Editing a minibinder against a DUF3152 domain-containing protein

The target is a DUF3152 domain-containing protein from Micromonosporaceae.

Target sequence: MPTTGTGAFTAAAAAGEVRGTAGRLHRYRVTVEDGTGQDPVEVAAIIDAVLGDPRGWTAGGRIRLQLVPGDAPADFTVLLATARTSEAICATGGLRTEGYSSCRLPGRVVLNLSRWLTAVPNYGATLDEYRQYLVNHEVGHQLGQGHEACPGRGQPAPVMQQQTYGLDGCVANAWPYIGGRRYSGRAVK

Starting binder: MATKYTLEELMKLANADDLEFLKERYEEGDLDAEEVRSLVDYYAEHGLTPKLSDEEFAKYFNI

Computed backbone of the complex, before any changes:
Amino acid sequence: MPTTGTGAFTAAAAAGEVRGTAGRLHRYRVTVEDGTGQDPVEVAAIIDAVLGDPRGWTAGGRIRLQLVPGDAPADFTVLLATARTSEAICATGGLRTEGYSSCRLPGRVVLNLSRWLTAVPNYGATLDEYRQYLVNHEVGHQLGQGHEACPGRGQPAPVMQQQTYGLDGCVANAWPYIGGRRYSGRAVK
Amino acid sequence: MATKYTLEELMKLANADDLEFLKERYEEGDLDAEEVRSLVDYYAEHGLTPKLSDEEFAKYFNI
């Protein structure tokens, strides 16, 4: 697994259907740092499935999301980047990820390749479930959501909890909507 | 056909909210005035935001 990259990115040529039924349409592209061994089209397909899930951000009827190909206009770009490149990008907004976590800058969702490939210790769920969390968490920031706390032991972690750093007694959860309702914790910094 | 981007080009895809993001970080105490100045200068040098005079910077960030 490379931890340093070229600083060059390839955008997925793939396009997706509009996800969600109402609200403002947010278009996004997916890019992957060259030399990572990750296929941009395959990464984009995973992200499109997560953001299109009926438990995802579009469930509230206030926003829609659409994957667009790399040369189309987009409202934000998702970047899958090596640890060193992601740390450097996040630092431009004054965010200290230390090469470990992911981040969001305005118009840019930065996914750390190390987390994408290996999740975190003791997450208690599959890598696929961690990726679902990671995508929804960082896109949630792009949609204006701040961090939230675990509401209590044994409860689902809010998607906006920083689950990469631990669950604080909660159970891993990737979804902003549970049972058709927005699931939240107490707002924190 | 796959579209290629440099990091600089991807940073230039950022929208006009970058100054507002930095202002938020400053107001929350995550960045001090010197750090904010440095980042604002970096953004301007890379074409992400307009150049701010010292007076414009002070007014925008309430310094």
């Amino acid at each position: 697994m490379p931890t340093t990259g070229t600083g060059a990115f390839t955008a997925a040529a793939a396009a997706g259907e509009v996800r969600g039924t109402a609200g403002r349409l947010h278009r996004y592209r997916v890019t992957v740092e060259d030399g990572t061994g990750q296929d941009p089209v395959e990464v984009a397909a995973i992200i499109d499935a997560v953001l299109g899930d009926p438990r995802g951000w579009t469930a509230g009827g206030r926003i829609r999301l659409q994957l667009v190909p790399g040369d189309a206009p987009a409202d934000f770009t998702v970047l899958l980047a090596t640890a060193r490149t992601s740390e450097a990008i996040c630092a431009t907004g004054g965010l200290r990820t230390e090469g470990y976590s992911s981040c969001r800058l305005p118009g840019r969702v930065v996914l750390n390749l190390s987390r994408w490939l290996t999740a975190v210790p003791n997450y208690g769920a599959t890598l696929d479930e961690y990726r679902q969390y990671l995508v929804n968490h960082e896109v949630g920031h792009q949609l204006g959501q701040g961090h939230e706390a675990c509401p209590g032991r044994g409860q689902p972690a809010p998607v906006m909890q920083q689950q990469t750093y631990g669950l604080d007694g909660c159970v891993a959860n990737a979804w902003p909507y549970i049972g058709g309702r927005r699931y939240s914790g107490r707002a924190v910094k | 056909m796959a579209t290629k981007y440099t990091l600089e080009e991807l940073m230039k895809l950022a929208n006009a909210d970058d100054l507002e993001f930095l202002k938020e970080r400053y107001e929350e105490g995550d960045l001090d005035a010197e750090e904010v100045r440095s980042l604002v200068d970096y953004y301007a040098e890379h074409g992400l935001t307009p150049k701010l005079s010292d007076e414009e910077f002070a007014k925008y960030f309430n310094i």

Every structure and every change in binding described here is computed, not measured.

Problem. Binder L7 rests against target I89 and makes a backbone hydrogen bond with target G7. Is L to E at position 7 predicted to harm or help the complex?

Solution. Harm it, so the baseline stays. The variant cannot be placed reliably on the target. A carboxylate probably suits this greasy spot poorly.

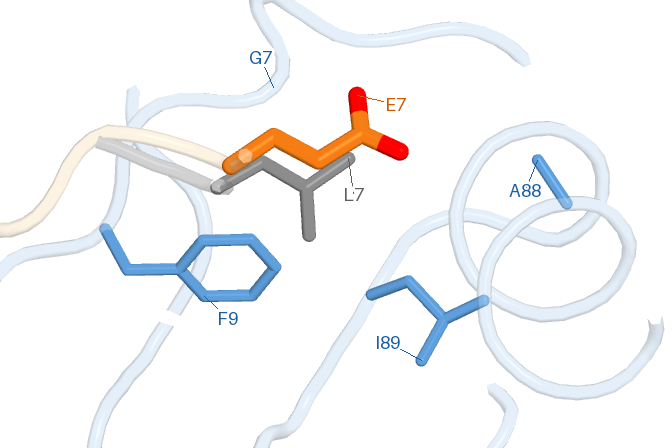
L to E at position 7 near target G7, F9 and I89, with the old side chain gray, the new one orange and target residues blue. Throughout, dashed lines are the polar contacts of just the one model drawn; the text follows the consensus of the predictions, so the two can differ.

Problem. Binder Y5 pairs its backbone with target F9 and touches A11, R29 and T31, while binder L7 meets target I89 and binder A14 meets target R108. Is complex formation predicted to be favoured or disfavoured by Y to K at position 5, L to I at 7 and A to F at 14?

Solution. Strongly disfavoured, and the edits are dropped. No dependable pose emerges, and the blame cannot be divided among them.

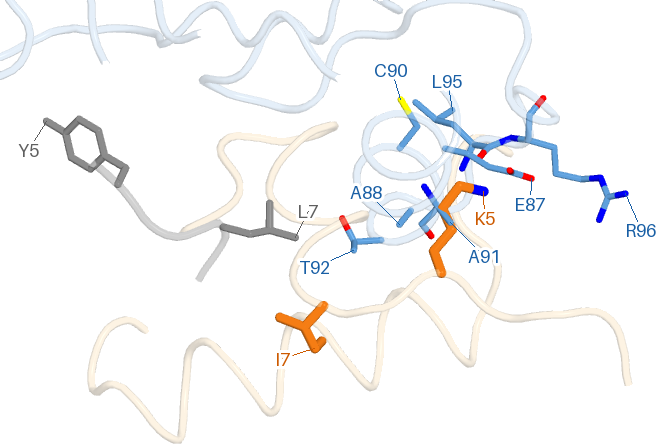
Y to K at position 5 and L to I at 7, overlaid on the earlier pose, with target A88, T92 and L95.

Problem. Binder L39 lies against target T92. Which is expected to bind more tightly, the baseline or a variant with L to R at position 39?

Solution. The baseline. The variant's placement is uncertain; a long, charged side chain may disturb this contact or the binder's own helix packing.

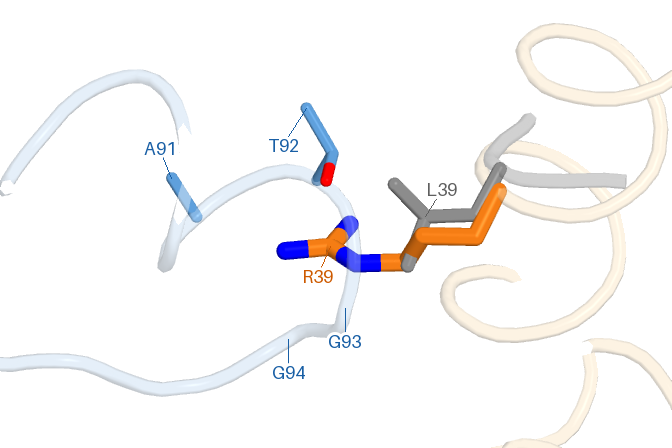
L to R at position 39, near target T92 and G93.

Problem. Binder V36, in the second helix, has no lasting target contact. In the model, does V to T at position 36 harm or help?

Solution. It helps, giving a new baseline. T36 also stays clear of the target, so the effect is presumably indirect. Binder L7 and L10 gain contacts with target F9 and T31 respectively, while binder F21 loses target L95.

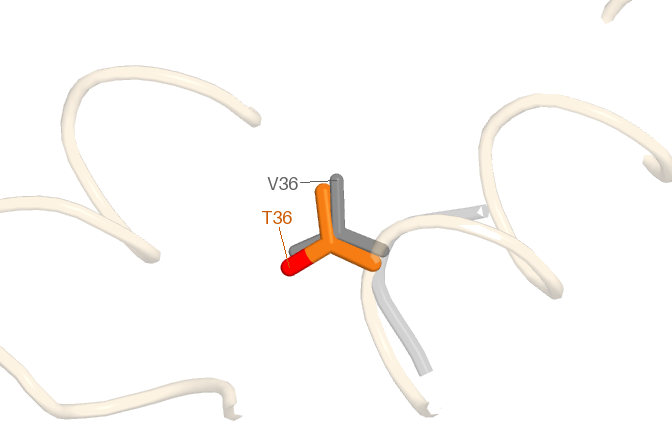
V to T at position 36, with no target residue near enough to draw.

Problem. Binder F21 sits against target G93, L105 and P106. Do the predictions favour or disfavour F to R at position 21?

Solution. They disfavour it heavily, and F21 stays. No trustworthy pose is found. Arginine is probably a poor substitute for a ring on this nonpolar patch.

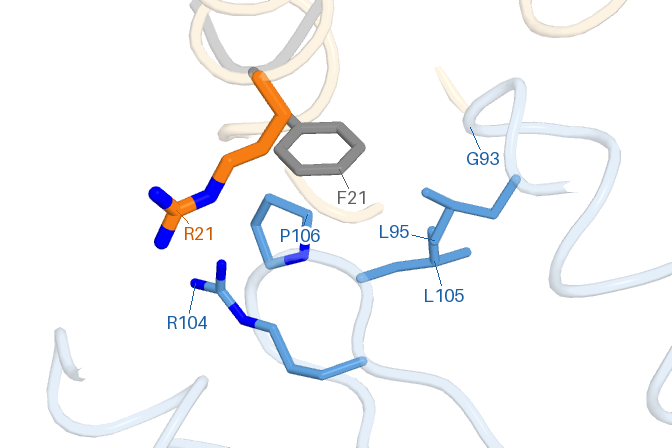
F to R at position 21, overlaid on the earlier pose beside target G93, L105 and P106.

Problem. Binder Y5 touches target A11 and hydrogen-bonds to the backbones of F9 and G70; binder A16 touches target P106. Compare the baseline with Y to I at position 5 plus A to D at 16: which is predicted to bind more tightly?

Solution. The baseline. I5 keeps only the backbone pairing, and D16 loses contact with the target. Either loss could be responsible.

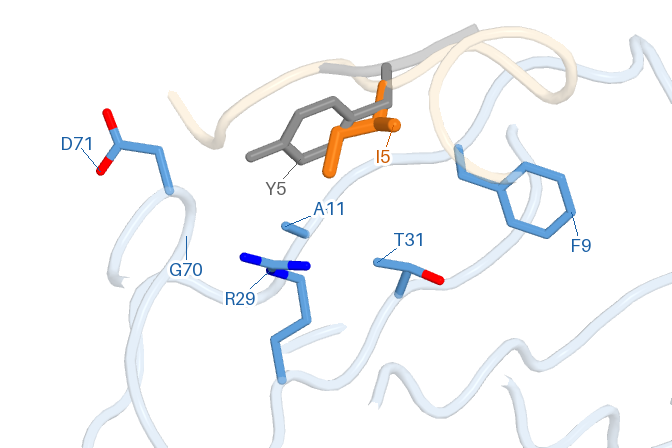
Y to I at position 5, near target F9, A11 and G70.

Problem. Binder A2 only grazes target T10 and A11. Is A to K at position 2 computed to be harmful or helpful?

Solution. Helpful, and it joins the baseline. K2 lies against target D71 and forms a backbone hydrogen bond with it, while binder M1 gains target A13 and P69. The binder's N-terminus seems better anchored, perhaps helped by opposite charges.

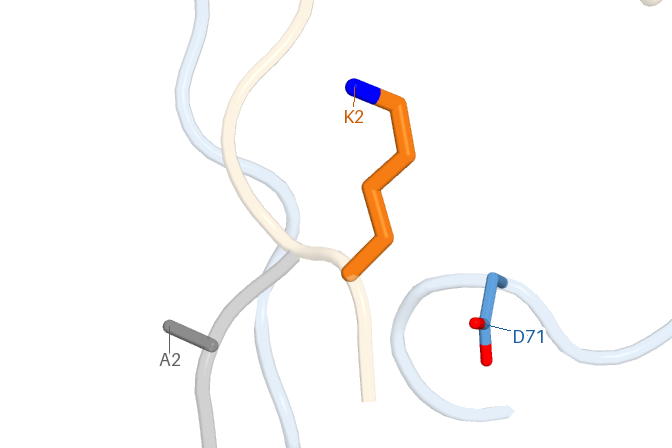
A to K at position 2 beside target D71, with the old binder overlaid on the new pose.

Problem. Binder K2 holds target D71, binder Y42 touches target T92, and binder Y26 has no regular partner. Is the modelled complex favoured or disfavoured by K to S at position 2, Y to F at 26 and Y to A at 42?

Solution. Strongly disfavoured, so all are discarded. The pose becomes unreliable. Shortening two contacting side chains may matter, but this round isolates neither.

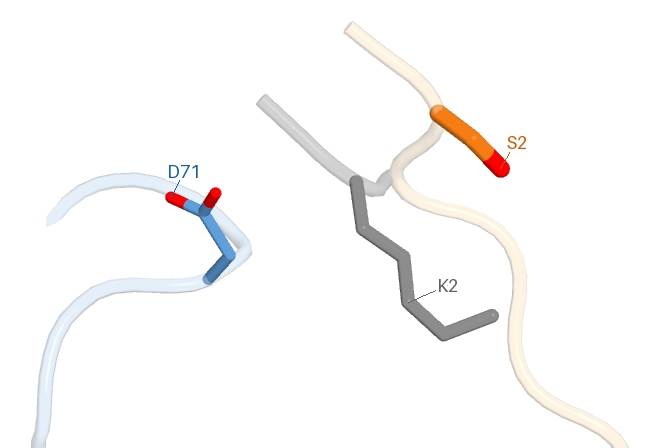
K to S at position 2, near target D71.

Problem. Binder Y42 still touches target T92. Which should bind more tightly by prediction, the baseline or a variant with only Y to I at position 42?

Solution. The baseline. I42 no longer reaches T92, a loss that probably matters in this pose.

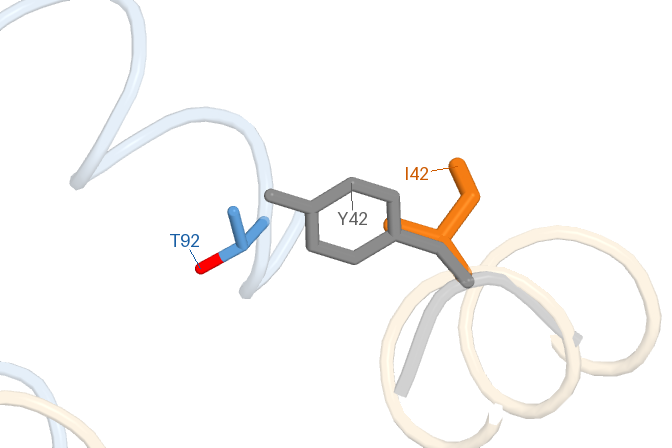
Y to I at position 42, near target T92.

Problem. Binder D18 forms a salt bridge with target R108, and binder S38 makes no stable contact. Are D to Y at position 18 and S to E at 38 predicted to harm or help?

Solution. They help, and both carry forward. Y18 hydrogen-bonds to R108, E38 has no steady partner, and binder L7 gains contacts with target G7 and T85. Tyrosine offers a broad ring as well as a polar tip, though the credit may belong to either edit.

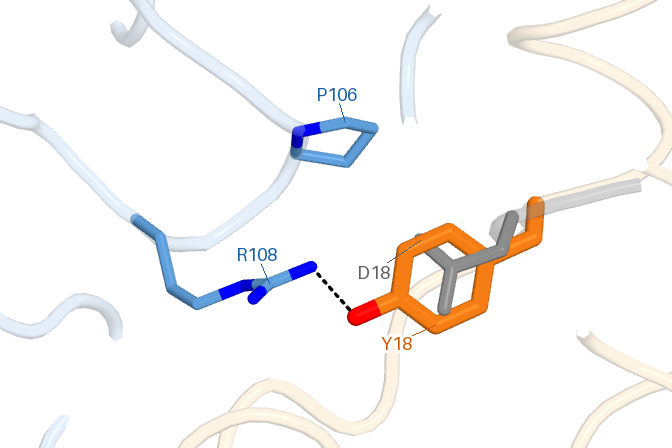
D to Y at position 18, beside target P106 and R108.

Problem. Binder N15 has no persistent contact, while binder F21 meets target G93, L105 and P106. Do the predictions favour or disfavour N to A at position 15 with F to R at 21?

Solution. They disfavour the pair, and the baseline holds. The binder shifts, and R21 forms a salt bridge with target D75 but sits close to target R24 and R27. Repulsion may offset the bridge; A15 stays out of contact.

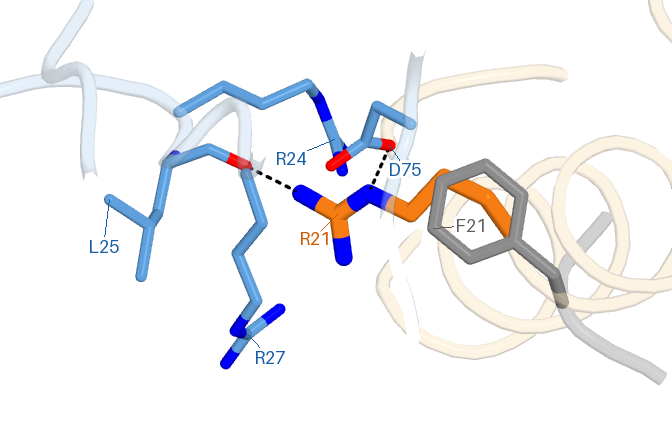
F to R at position 21 near target R24, R27 and D75, with the old binder overlaid on the new pose.

Problem. Binder Y42 and Y43 both touch target T92, Y43 with hydrogen bonds, and binder T49 has no steady contact. Which is expected to bind more tightly, the baseline or a variant with Y to L at position 42, Y to E at 43 and T to A at 49?

Solution. The variant, which becomes the baseline. None of the new residues holds the target. Instead the pose shifts, bringing binder L10, M11 and L13 against target T31, L79 and R29 respectively. Giving up T92 seems affordable when the first helix settles this way, though no single edit can be credited.

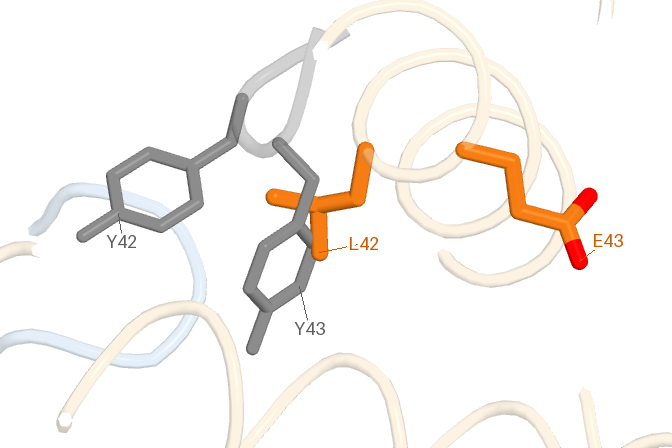
Y to L at position 42 and Y to E at 43, with the old binder overlaid on the new pose and no target residue close enough to draw.

Problem. Binder Y18 now hydrogen-bonds to target R104 and lies against P106, G107 and Q142. In the model, is Y to R at position 18 harmful or helpful?

Solution. Very harmful, so Y18 remains. R18 keeps P106 but brings positive charge near R104, and the salt bridge from binder E38 to R104 disappears. Repulsion and the lost ring are the likely causes.

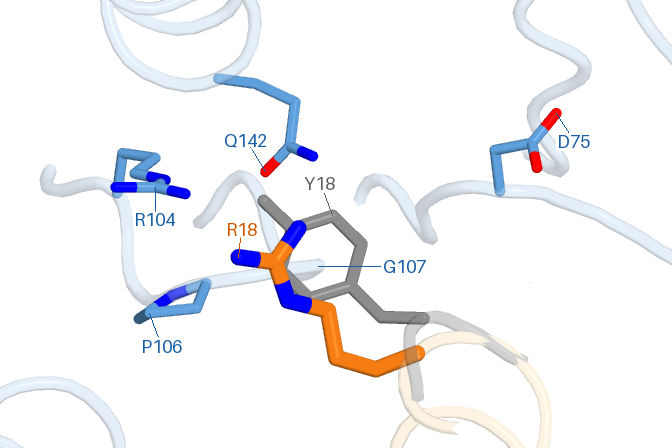
Y to R at position 18, among target R104, P106, G107 and Q142.

Problem. Binder L13 leans on target R29. Is complex formation predicted to be favoured or disfavoured by L to Y at position 13?

Solution. Disfavoured, and L13 stays. Y13 does not hold R29, and binder M11 trades target L79 for I89. The larger ring may fit less well here.

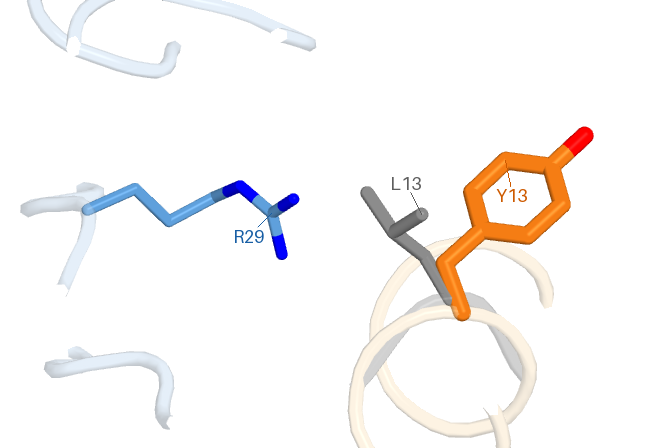
L to Y at position 13, near target R29.

Problem. Binder K4 touches and hydrogen-bonds to target T10, and binder E34 brushes target R104. Which is predicted to bind more tightly, the baseline or a variant with K to T at position 4 and E to D at 34?

Solution. Neither; they look about equivalent, and the baseline is kept. T4 only skims target F9 and T10, and binder D34 has no lasting contact. The original contacts apparently contribute little.

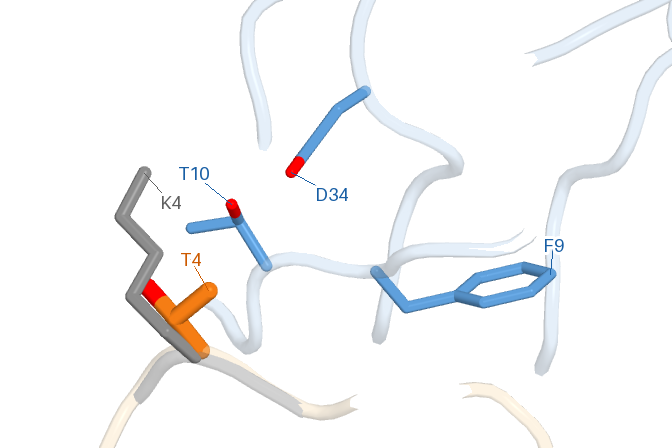
K to T at position 4, near target F9, T10 and D34.

The best design overall carries K2, Y18, T36, E38, L42, E43 and A49. It is predicted to bind far better than the start, with a confidently modelled interface.

Final binder: MKTKYTLEELMKLANADYLEFLKERYEEGDLDAEETRELVDLEAEHGLAPKLSDEEFAKYFNI

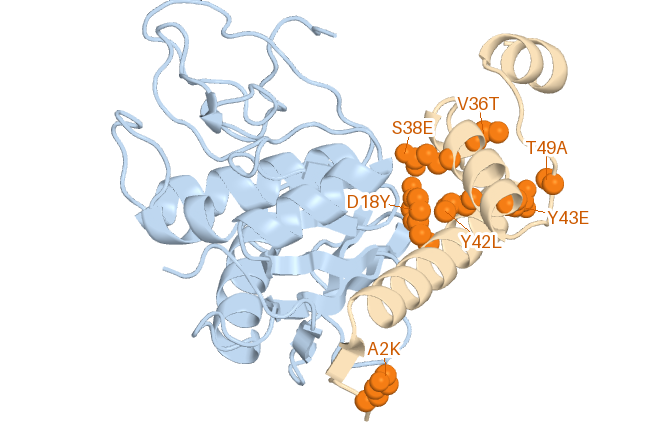
The final complex, with the target pale blue, the binder pale orange and the side chains that differ from the start as orange spheres.

The predictions favour a binder whose N-terminal stretch pairs with the target's strand, through backbone bonds from T3 and Y5 to target A11 and F9, with K2 beside target D71. On the first helix they favour nonpolar side chains at 7, 10 and 11, covering target F9, I89 and L79, and leucine at 13 against target R29. Aromatic rings suit positions 18 and 21, near target P106 and H26 respectively. Acids at binder 17, 28, 30 and 38 pair with target R29, R24 and R104.

The predictions argue against glutamate at 7, tyrosine at 13 and arginine at 18, 21 or 39. Contact with target T92 appears dispensable, but only once the binder adopts its shifted pose.